# Tuning a minibinder against RecX

The target is the regulatory protein RecX from a Peptococcaceae bacterium: MIITKSNSGKTCLSVALNLLSRRPMTTCNIRKRLKAKGFAAEEIESAIDRLKEWNYLDDHSFAVTLIKSKSKKQSRKKVFYDLISAGIDQKLADSLLESYYPDERELESCLILAQKLLPLERQKWQRKVHKSTVPRGKESEIIIYQKLRAKLILKGYSLNTVQSALAQVFERENY

The starting design is an 81-residue minibinder: EEEEEEEEEEEEEEEEEVIEIIEGAIKILRRMKRNGQGPSNSEPQKAAVAQVEEKIKRAKFSPESRRRARALLRELKALLQ

Here is the predicted structure of the unmutated complex.
């Protein structure tokens, strides 16, 4: 084993362990951080191999955790982007999202967001009504629906998911 | 003379590496427990502990360093329970 010490005098493995002690990281993240600290590629890969052997570095586990955490508040499309940005292989990201973020989970996520946004959009609209000659009543609800639909689509939810979520939110209000 | 100096330097690096590995593992496991990430398979970590334990037996540690390494190892084992 070749041991090269960083500017701080610590070994590559020691620095990697310290980085992982602070937060979960992917292989790609660790490699980038160790390279930025000046360690040689050979020593970096050796440290990574040991961390994987000890199950302290596991991209599969990282991805599953990220999907479960993020799927509550973000669309499947946004979670996919986060996985790719973290250095998760596209094939793995697609496979794990199929397993851990099915359409019904995305609908739940979208519904939660729609329920949160609806009163805020209504509040904004009420302020406009007081200040100008904008529509009221049913016409206001159509406009609010369209604004909410646009926001949810911008967040990355599929059209079918957005339509289903909004139908539930506005139907619930009517009953 | 020079050979003895190189052997002594190699022994000190082995002591430092073992202690750093145990300390790092303890910190990682504490983070995982703080974040509720405890359901993972612990068999790879237990296997790693066994390897470190064998290293401590074979390494020519100073008595103080050996005591410290064993104390840290006990803490690590408790975290895996």
């Amino acid at each position: 084993m070749i041991i090269t010490k960083s500017n701080s005098g610590k070994t590559c493995l020691s620095v990697a362990l310290n980085l992982l002690s602070r937060r979960p990281m992917t292989t790609c993240n660790i490699r980038k951080r160790l390279k930025a600290k000046g360690f040689a590629a050979e020593e970096i890969e050796s440290a990574i191999d040991r961390l994987k052997e000890w199950n302290y570095l596991d991209d599969h586990s990282f991805a599953v955790t990220l999907i479960k955490s993020k799927s509550k508040k973000q669309s499947r499309k946004k979670v996919f982007y986060d996985l790719i940005s973290a250095g998760i292989d596209q094939k793995l990201a697609d496979s794990l999202l199929e397993s851990y973020y099915p359409d019904e989970r995305e609908l739940e996520s979208c519904l939660i967001l729609a329920q949160k946004l609806l009163p805020l959009e209504r509040q904004k609209w009420q302020r406009k009504v007081h200040k100008s000659t904008v529509p009221r009543g049913k016409e206001s609800e159509i406009i609010i629906y369209q604004k909410l639909r646009a926001k949810l689509i911008l967040k990355g939810y599929s059209l079918n998911t957005v339509q289903s979520a909004l139908a539930q939110v506005f139907e619930r209000e009517n009953y | 003379e020079e050979e003895e100096e190189e052997e002594e330097e190699e022994e000190e690096e082995e002591e430092e590496e073992v202690i750093e590995i145990i300390e790092g593992a303890i910190k990682i496991l504490r983070r995982m427990k703080r974040n509720g990430q405890g359901p993972s398979n612990s068999e790879p970590q237990k296997a790693a502990v066994a390897q470190v334990e064998e290293k401590i037996k074979r390494a020519k540690f100073s008595p103080e360093s050996r005591r410290r390494a064993r104390a840290l190892l006990r803490e690590l084992k408790a975290l895996l329970q």

The site on RecX is mostly helical. It offers the leucines L13, L17 and L20, the aromatic pair W54 and Y56, and polar residues including K10, T11, S14, R22, R23, R50 and E53. The binder meets it with helices 2 and 3.

All structures and binding outcomes here are computed predictions, not measurements. Each candidate is made from the current lead, the best design so far, and compared with it.

## 1. L29H, R31D and K55V

In binder helix 2, L29 grazes target Y56, while R31 hydrogen-bonds to the backbone of target L20 and lies against R22, R23 and P24. Binder K55, in helix 3, sits near the like-charged target R50.

The calculation disfavors this candidate, and no reliable pose emerges. Aspartate lacks arginine's reach and cannot donate its hydrogen bond, which may matter, but the three changes cannot be judged separately. The starting design remains the lead.

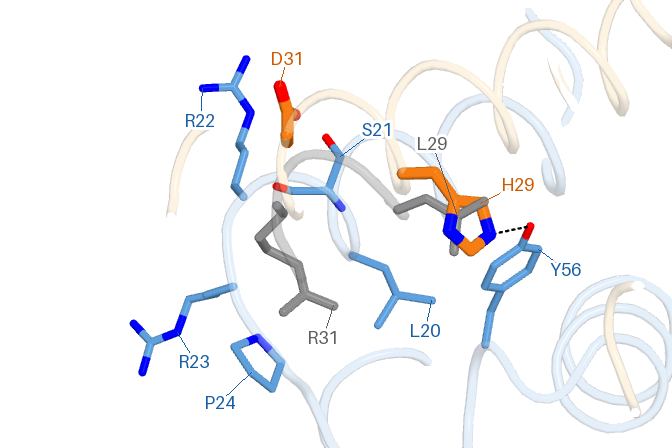
Binder changes R31D and L29H near target L20, R22, R23, P24 and Y56, with old side chains in gray, new ones in orange and target residues in blue. Dashes in these pictures mark polar contacts in a single prediction; a bond that most other predictions lack is treated as absent in the text.

## 2. A25W, P44A and Q51E

Binder A25, in helix 2, rests against target Y56. In helix 3, P44 touches target N55, and Q51 only brushes E53 and W54.

Predicted binding is weaker, and the changes are dropped. The binder has no dependable placement. Tryptophan may crowd the interface, or the new glutamate may repel target E53.

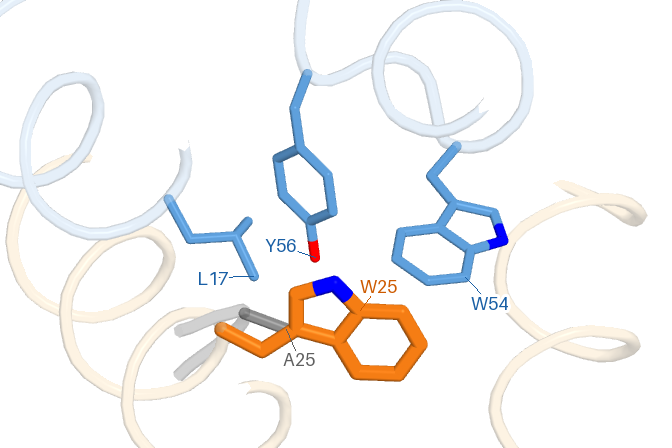
Binder change A25W beside target L17, W54 and Y56.

## 3. Q37E

Binder Q37 lies in a loop, in marginal contact with target T65.

Computed binding is essentially unchanged, so the lead stays. The glutamate skims target P24, and binder R31 gains a hydrogen bond to the backbone of target R23. This peripheral position seems to tolerate a negative charge without profiting from it.

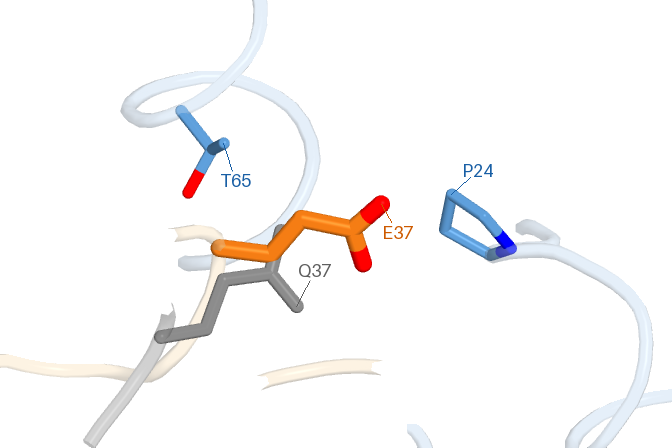
Binder change Q37E with target P24 and T65.

## 4. A48V

Binder A48, in helix 3, sits against target W54.

The change is predicted to improve binding, and this candidate becomes the lead. Valine reaches both W54 and Y56, probably filling space beside the rings that alanine leaves open. Elsewhere, binder M32 now meets target Y56, binder P44 meets W54, and binder E20 forms a salt bridge with target K10.

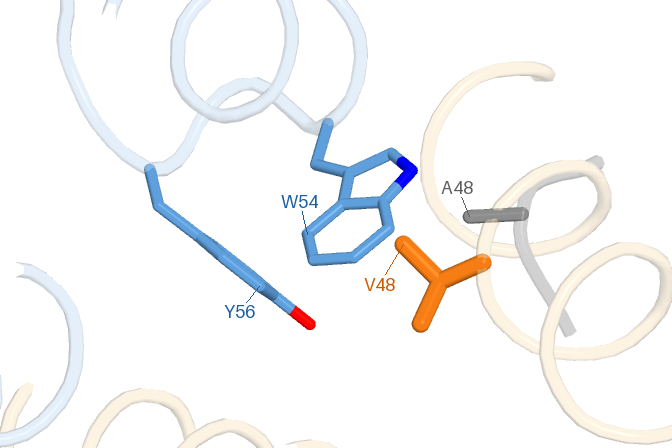
Binder change A48V beside target W54 and Y56.

## 5. A25W

Tryptophan now appears as a single change, again replacing the binder alanine that touches target Y56.

Computed binding goes down sharply, with no trustworthy pose, and alanine stays. The large, rigid indole probably cannot fit between helix 2 and the target. The same problem could account for candidate 2.

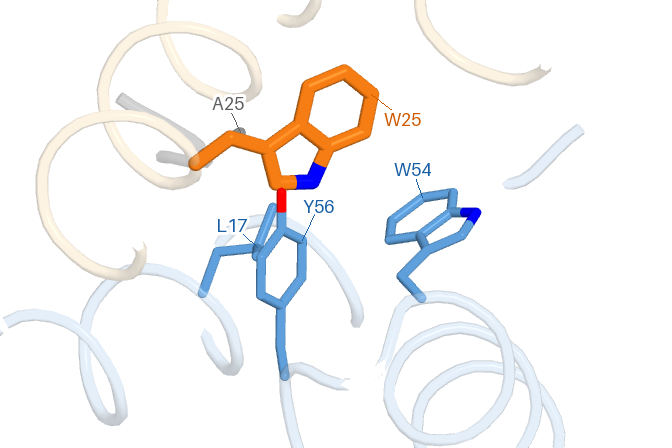
The lone binder change A25W with target L17, W54 and Y56.

## 6. L29F

In the current lead, binder L29 leans on target Y56.

The predicted effect is negative, so leucine is kept. Phenylalanine makes no consistent target contact, and the pose shifts. Binder E17 trades its packing on target T11 for a salt bridge with R50, while binder E20 loses its salt bridge to K10 and binder I21 leaves L17. The ring apparently suits this spot less well than a flexible leucine.

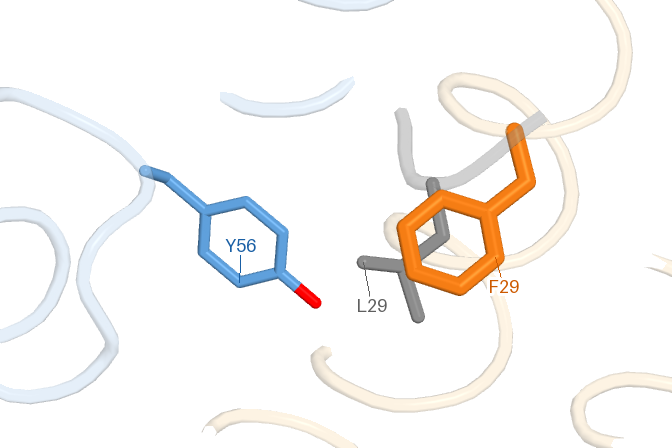
Binder change L29F near target Y56.

## 7. I21A, Q45N and V48A

Binder I21, in helix 2, contacts target L13, L17 and W54. In helix 3, Q45 hydrogen-bonds to the W54 backbone and to Y56, and V48 touches both rings.

Predicted binding stays about level, and the lead is retained. A21 hardly reaches target L17 and A48 touches only W54, but N45 preserves the hydrogen bonds and packs against W54. Binder E17 also gains hydrogen bonds to target T11. Gains may offset losses here, so none of these changes is shown to be harmless alone.

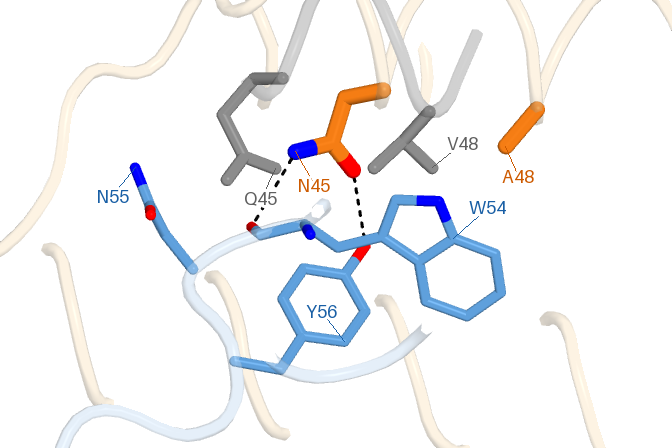
Binder changes Q45N and V48A with target W54, N55 and Y56.

## 8. E20I

Binder E20, in helix 2, lies against target K10 and S14, forming a salt bridge with the lysine and a hydrogen bond with the serine.

This candidate is strongly disfavored by the calculation and is discarded. It yields no convincing pose. Isoleucine can make neither polar interaction, which suggests that this end of the interface depends on an acidic partner for K10.

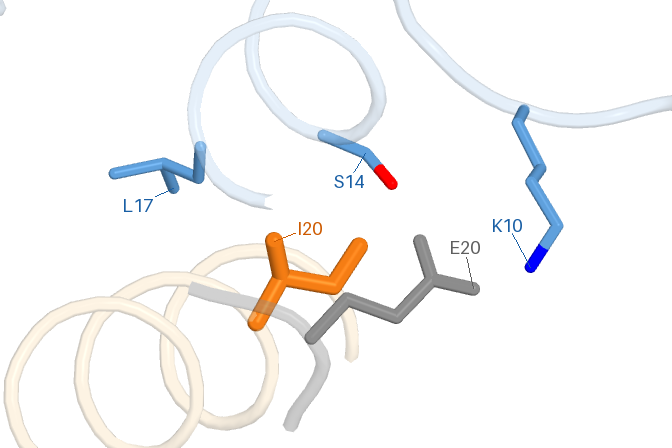
Binder change E20I near target K10, S14 and L17.

## 9. Q37Y, Q45T and Q51V

All three binder glutamines make hydrogen bonds in the current lead: Q37 with target T65, Q45 with Y56 and the W54 backbone, and Q51 with E53 and W54.

Predicted binding is much weaker, the pose is uncertain, and the glutamines stay. Valine has no polar group, and threonine may be too short to stand in for Q45. Both are also less suited to a helix than glutamine, though no single change can be blamed.

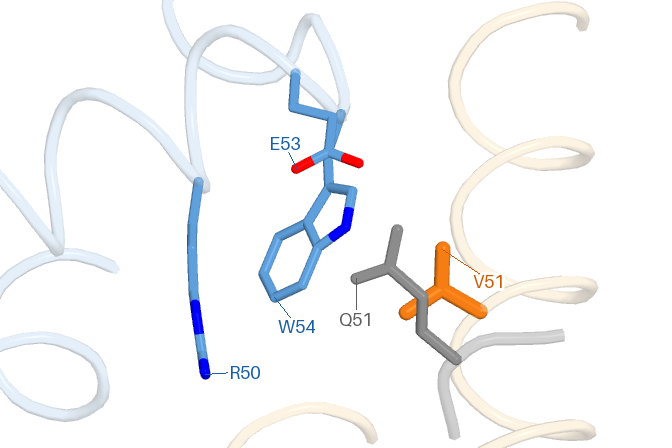
Binder change Q51V beside target R50, E53 and W54.

## 10. E17R

Binder E17, in helix 2, rests on target T11.

The charge reversal is predicted to impair binding severely and is not kept. Arginine still touches T11, but the salt bridge from binder E20 to target K10 disappears, as do the contacts of binder V48 with Y56 and binder Q51 with E53. A positive charge near target K10 plausibly unsettles the wider interface.

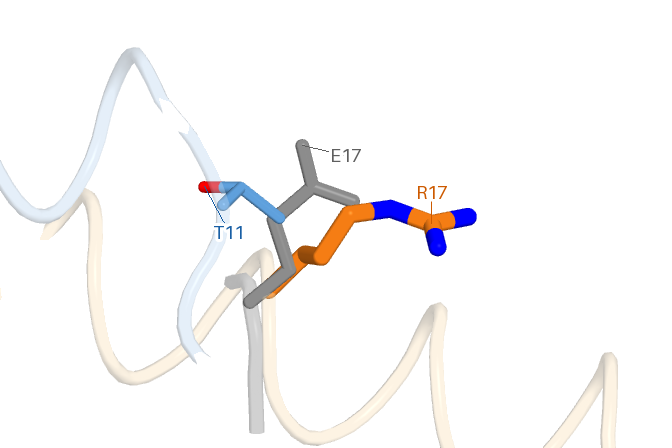
Binder change E17R with target T11.

## 11. I28A

Binder I28, in helix 2, nestles among target L17, L20, S21 and Y56.

Computed binding falls steeply, so isoleucine stays. Alanine keeps the other neighbors but loses L17. Binder I21 loses L17 too, and the hydrogen bonds from binder E20 to S14 and binder Q45 to Y56 vanish. Despite some new contacts nearby, the small side chain probably leaves this hydrophobic patch underfilled.

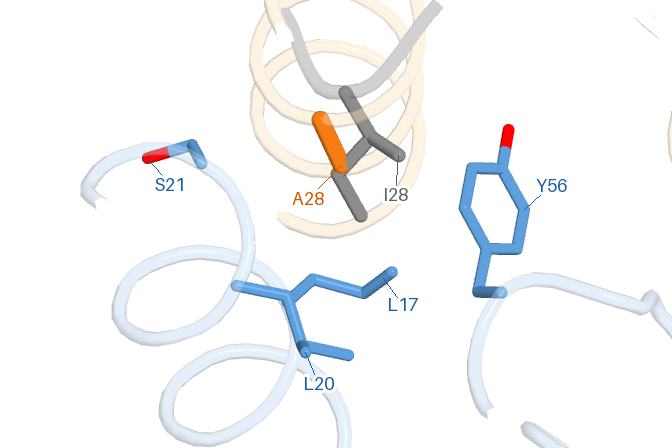
Binder change I28A among target L17, L20, S21 and Y56.

## 12. E20D

This change shortens the binder glutamate that pairs with target K10 and S14 by one carbon.

The calculation favors it, making this candidate the new lead. Aspartate keeps the same salt bridge, hydrogen bond and packing, so the contacts do not explain the gain. One possibility is that a shorter side chain gives up less freedom on binding.

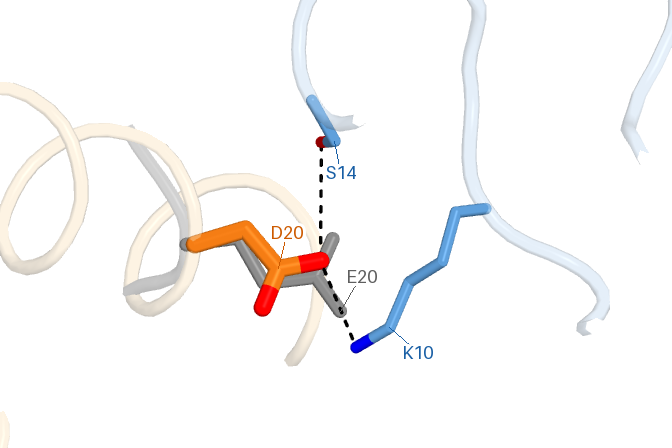
Binder change E20D with target K10 and S14.

## 13. Q51D

In the current lead, binder Q51 lies against target W54.

Predicted binding goes down, and glutamine is retained. Aspartate forms a salt bridge with target R50 but gives up the W54 contact. The ion pair may not repay that loss, especially with the acidic target E53 nearby.

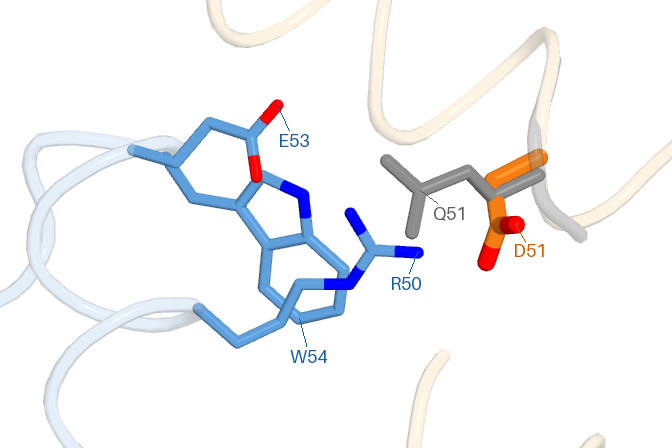
Binder change Q51D near target R50, E53 and W54.

## 14. A25I, P39R and A47K

Binder A25 touches target Y56. Neither P39, in a binder loop, nor A47, in helix 3, has a lasting target contact.

Predicted binding is stronger, and all three changes enter the lead. I25 spans target L17, W54 and Y56, K47 lies against E53, and R39 still has no regular partner. Binder E17 gains a hydrogen bond to target T11, while binder D20 lets go of S14 and binder Q37 of T65. Isoleucine filling space where tryptophan seemed too large is an appealing explanation, but its contribution is not isolated.

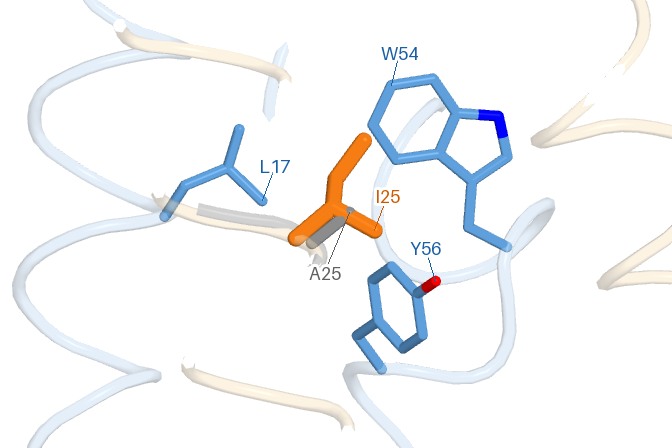
Binder change A25I beside target L17, W54 and Y56.

## 15. E10D, I25Y and R31Y

Binder E10, in a loop, has no stable target contact. I25 sits among target L17, W54 and Y56, and R31 bonds to the L20 backbone while touching R23 and P24.

The predicted effect is strongly negative, with no credible pose, and the lead stands. Tyrosine at 25 may crowd the site as tryptophan seems to, although replacing R31 could also be responsible.

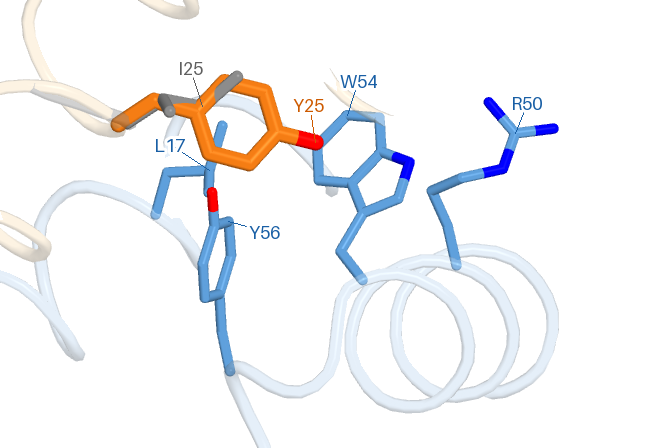
Binder change I25Y, laid onto the earlier design's pose, with target L17, R50, W54 and Y56.

## The final design

The best design overall is candidate 14: EEEEEEEEEEEEEEEEEVIDIIEGIIKILRRMKRNGQGRSNSEPQKKVVAQVEEKIKRAKFSPESRRRARALLRELKALLQ

It carries E20D, A25I, P39R, A47K and A48V. Its modeled interface is confident, and its predicted binding is much stronger than that of the starting design.

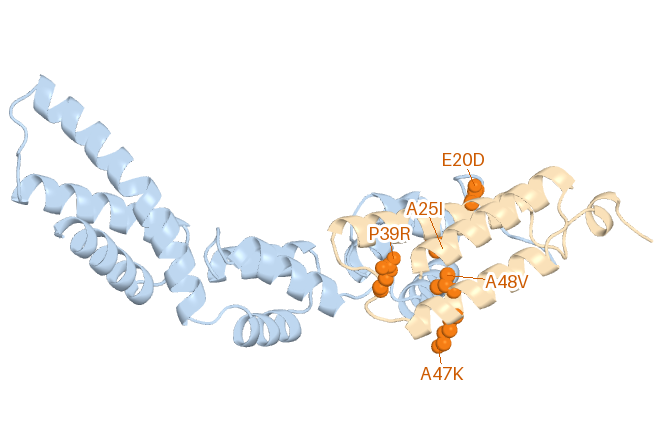
The final complex, with the target in pale blue, the binder in pale orange and side chains that differ from the start as orange spheres.

## What RecX wants from a binder

The predictions favor medium-sized aliphatic side chains against target L17, L20, W54 and Y56. Binder I28 and V48 have the clearest support, along with L29, while I25 and I21 complete the patch in the final model.

Around that core, they favor an acid at binder position 20 for target K10, preferably aspartate, and glutamate over arginine at 17. An amide at 45 supplies hydrogen bonds to target W54 and Y56, and glutamine suits 51 better than aspartate. Binder R31 holds the target L20 backbone, though it is only ever replaced alongside other changes.

The calculations argue against large aromatics at binder positions 25 and 29, alanine at 28, isoleucine at 20 and a positive charge at 17. A new salt bridge is not enough by itself: those made to target R50 come with lost packing and weaker predicted binding.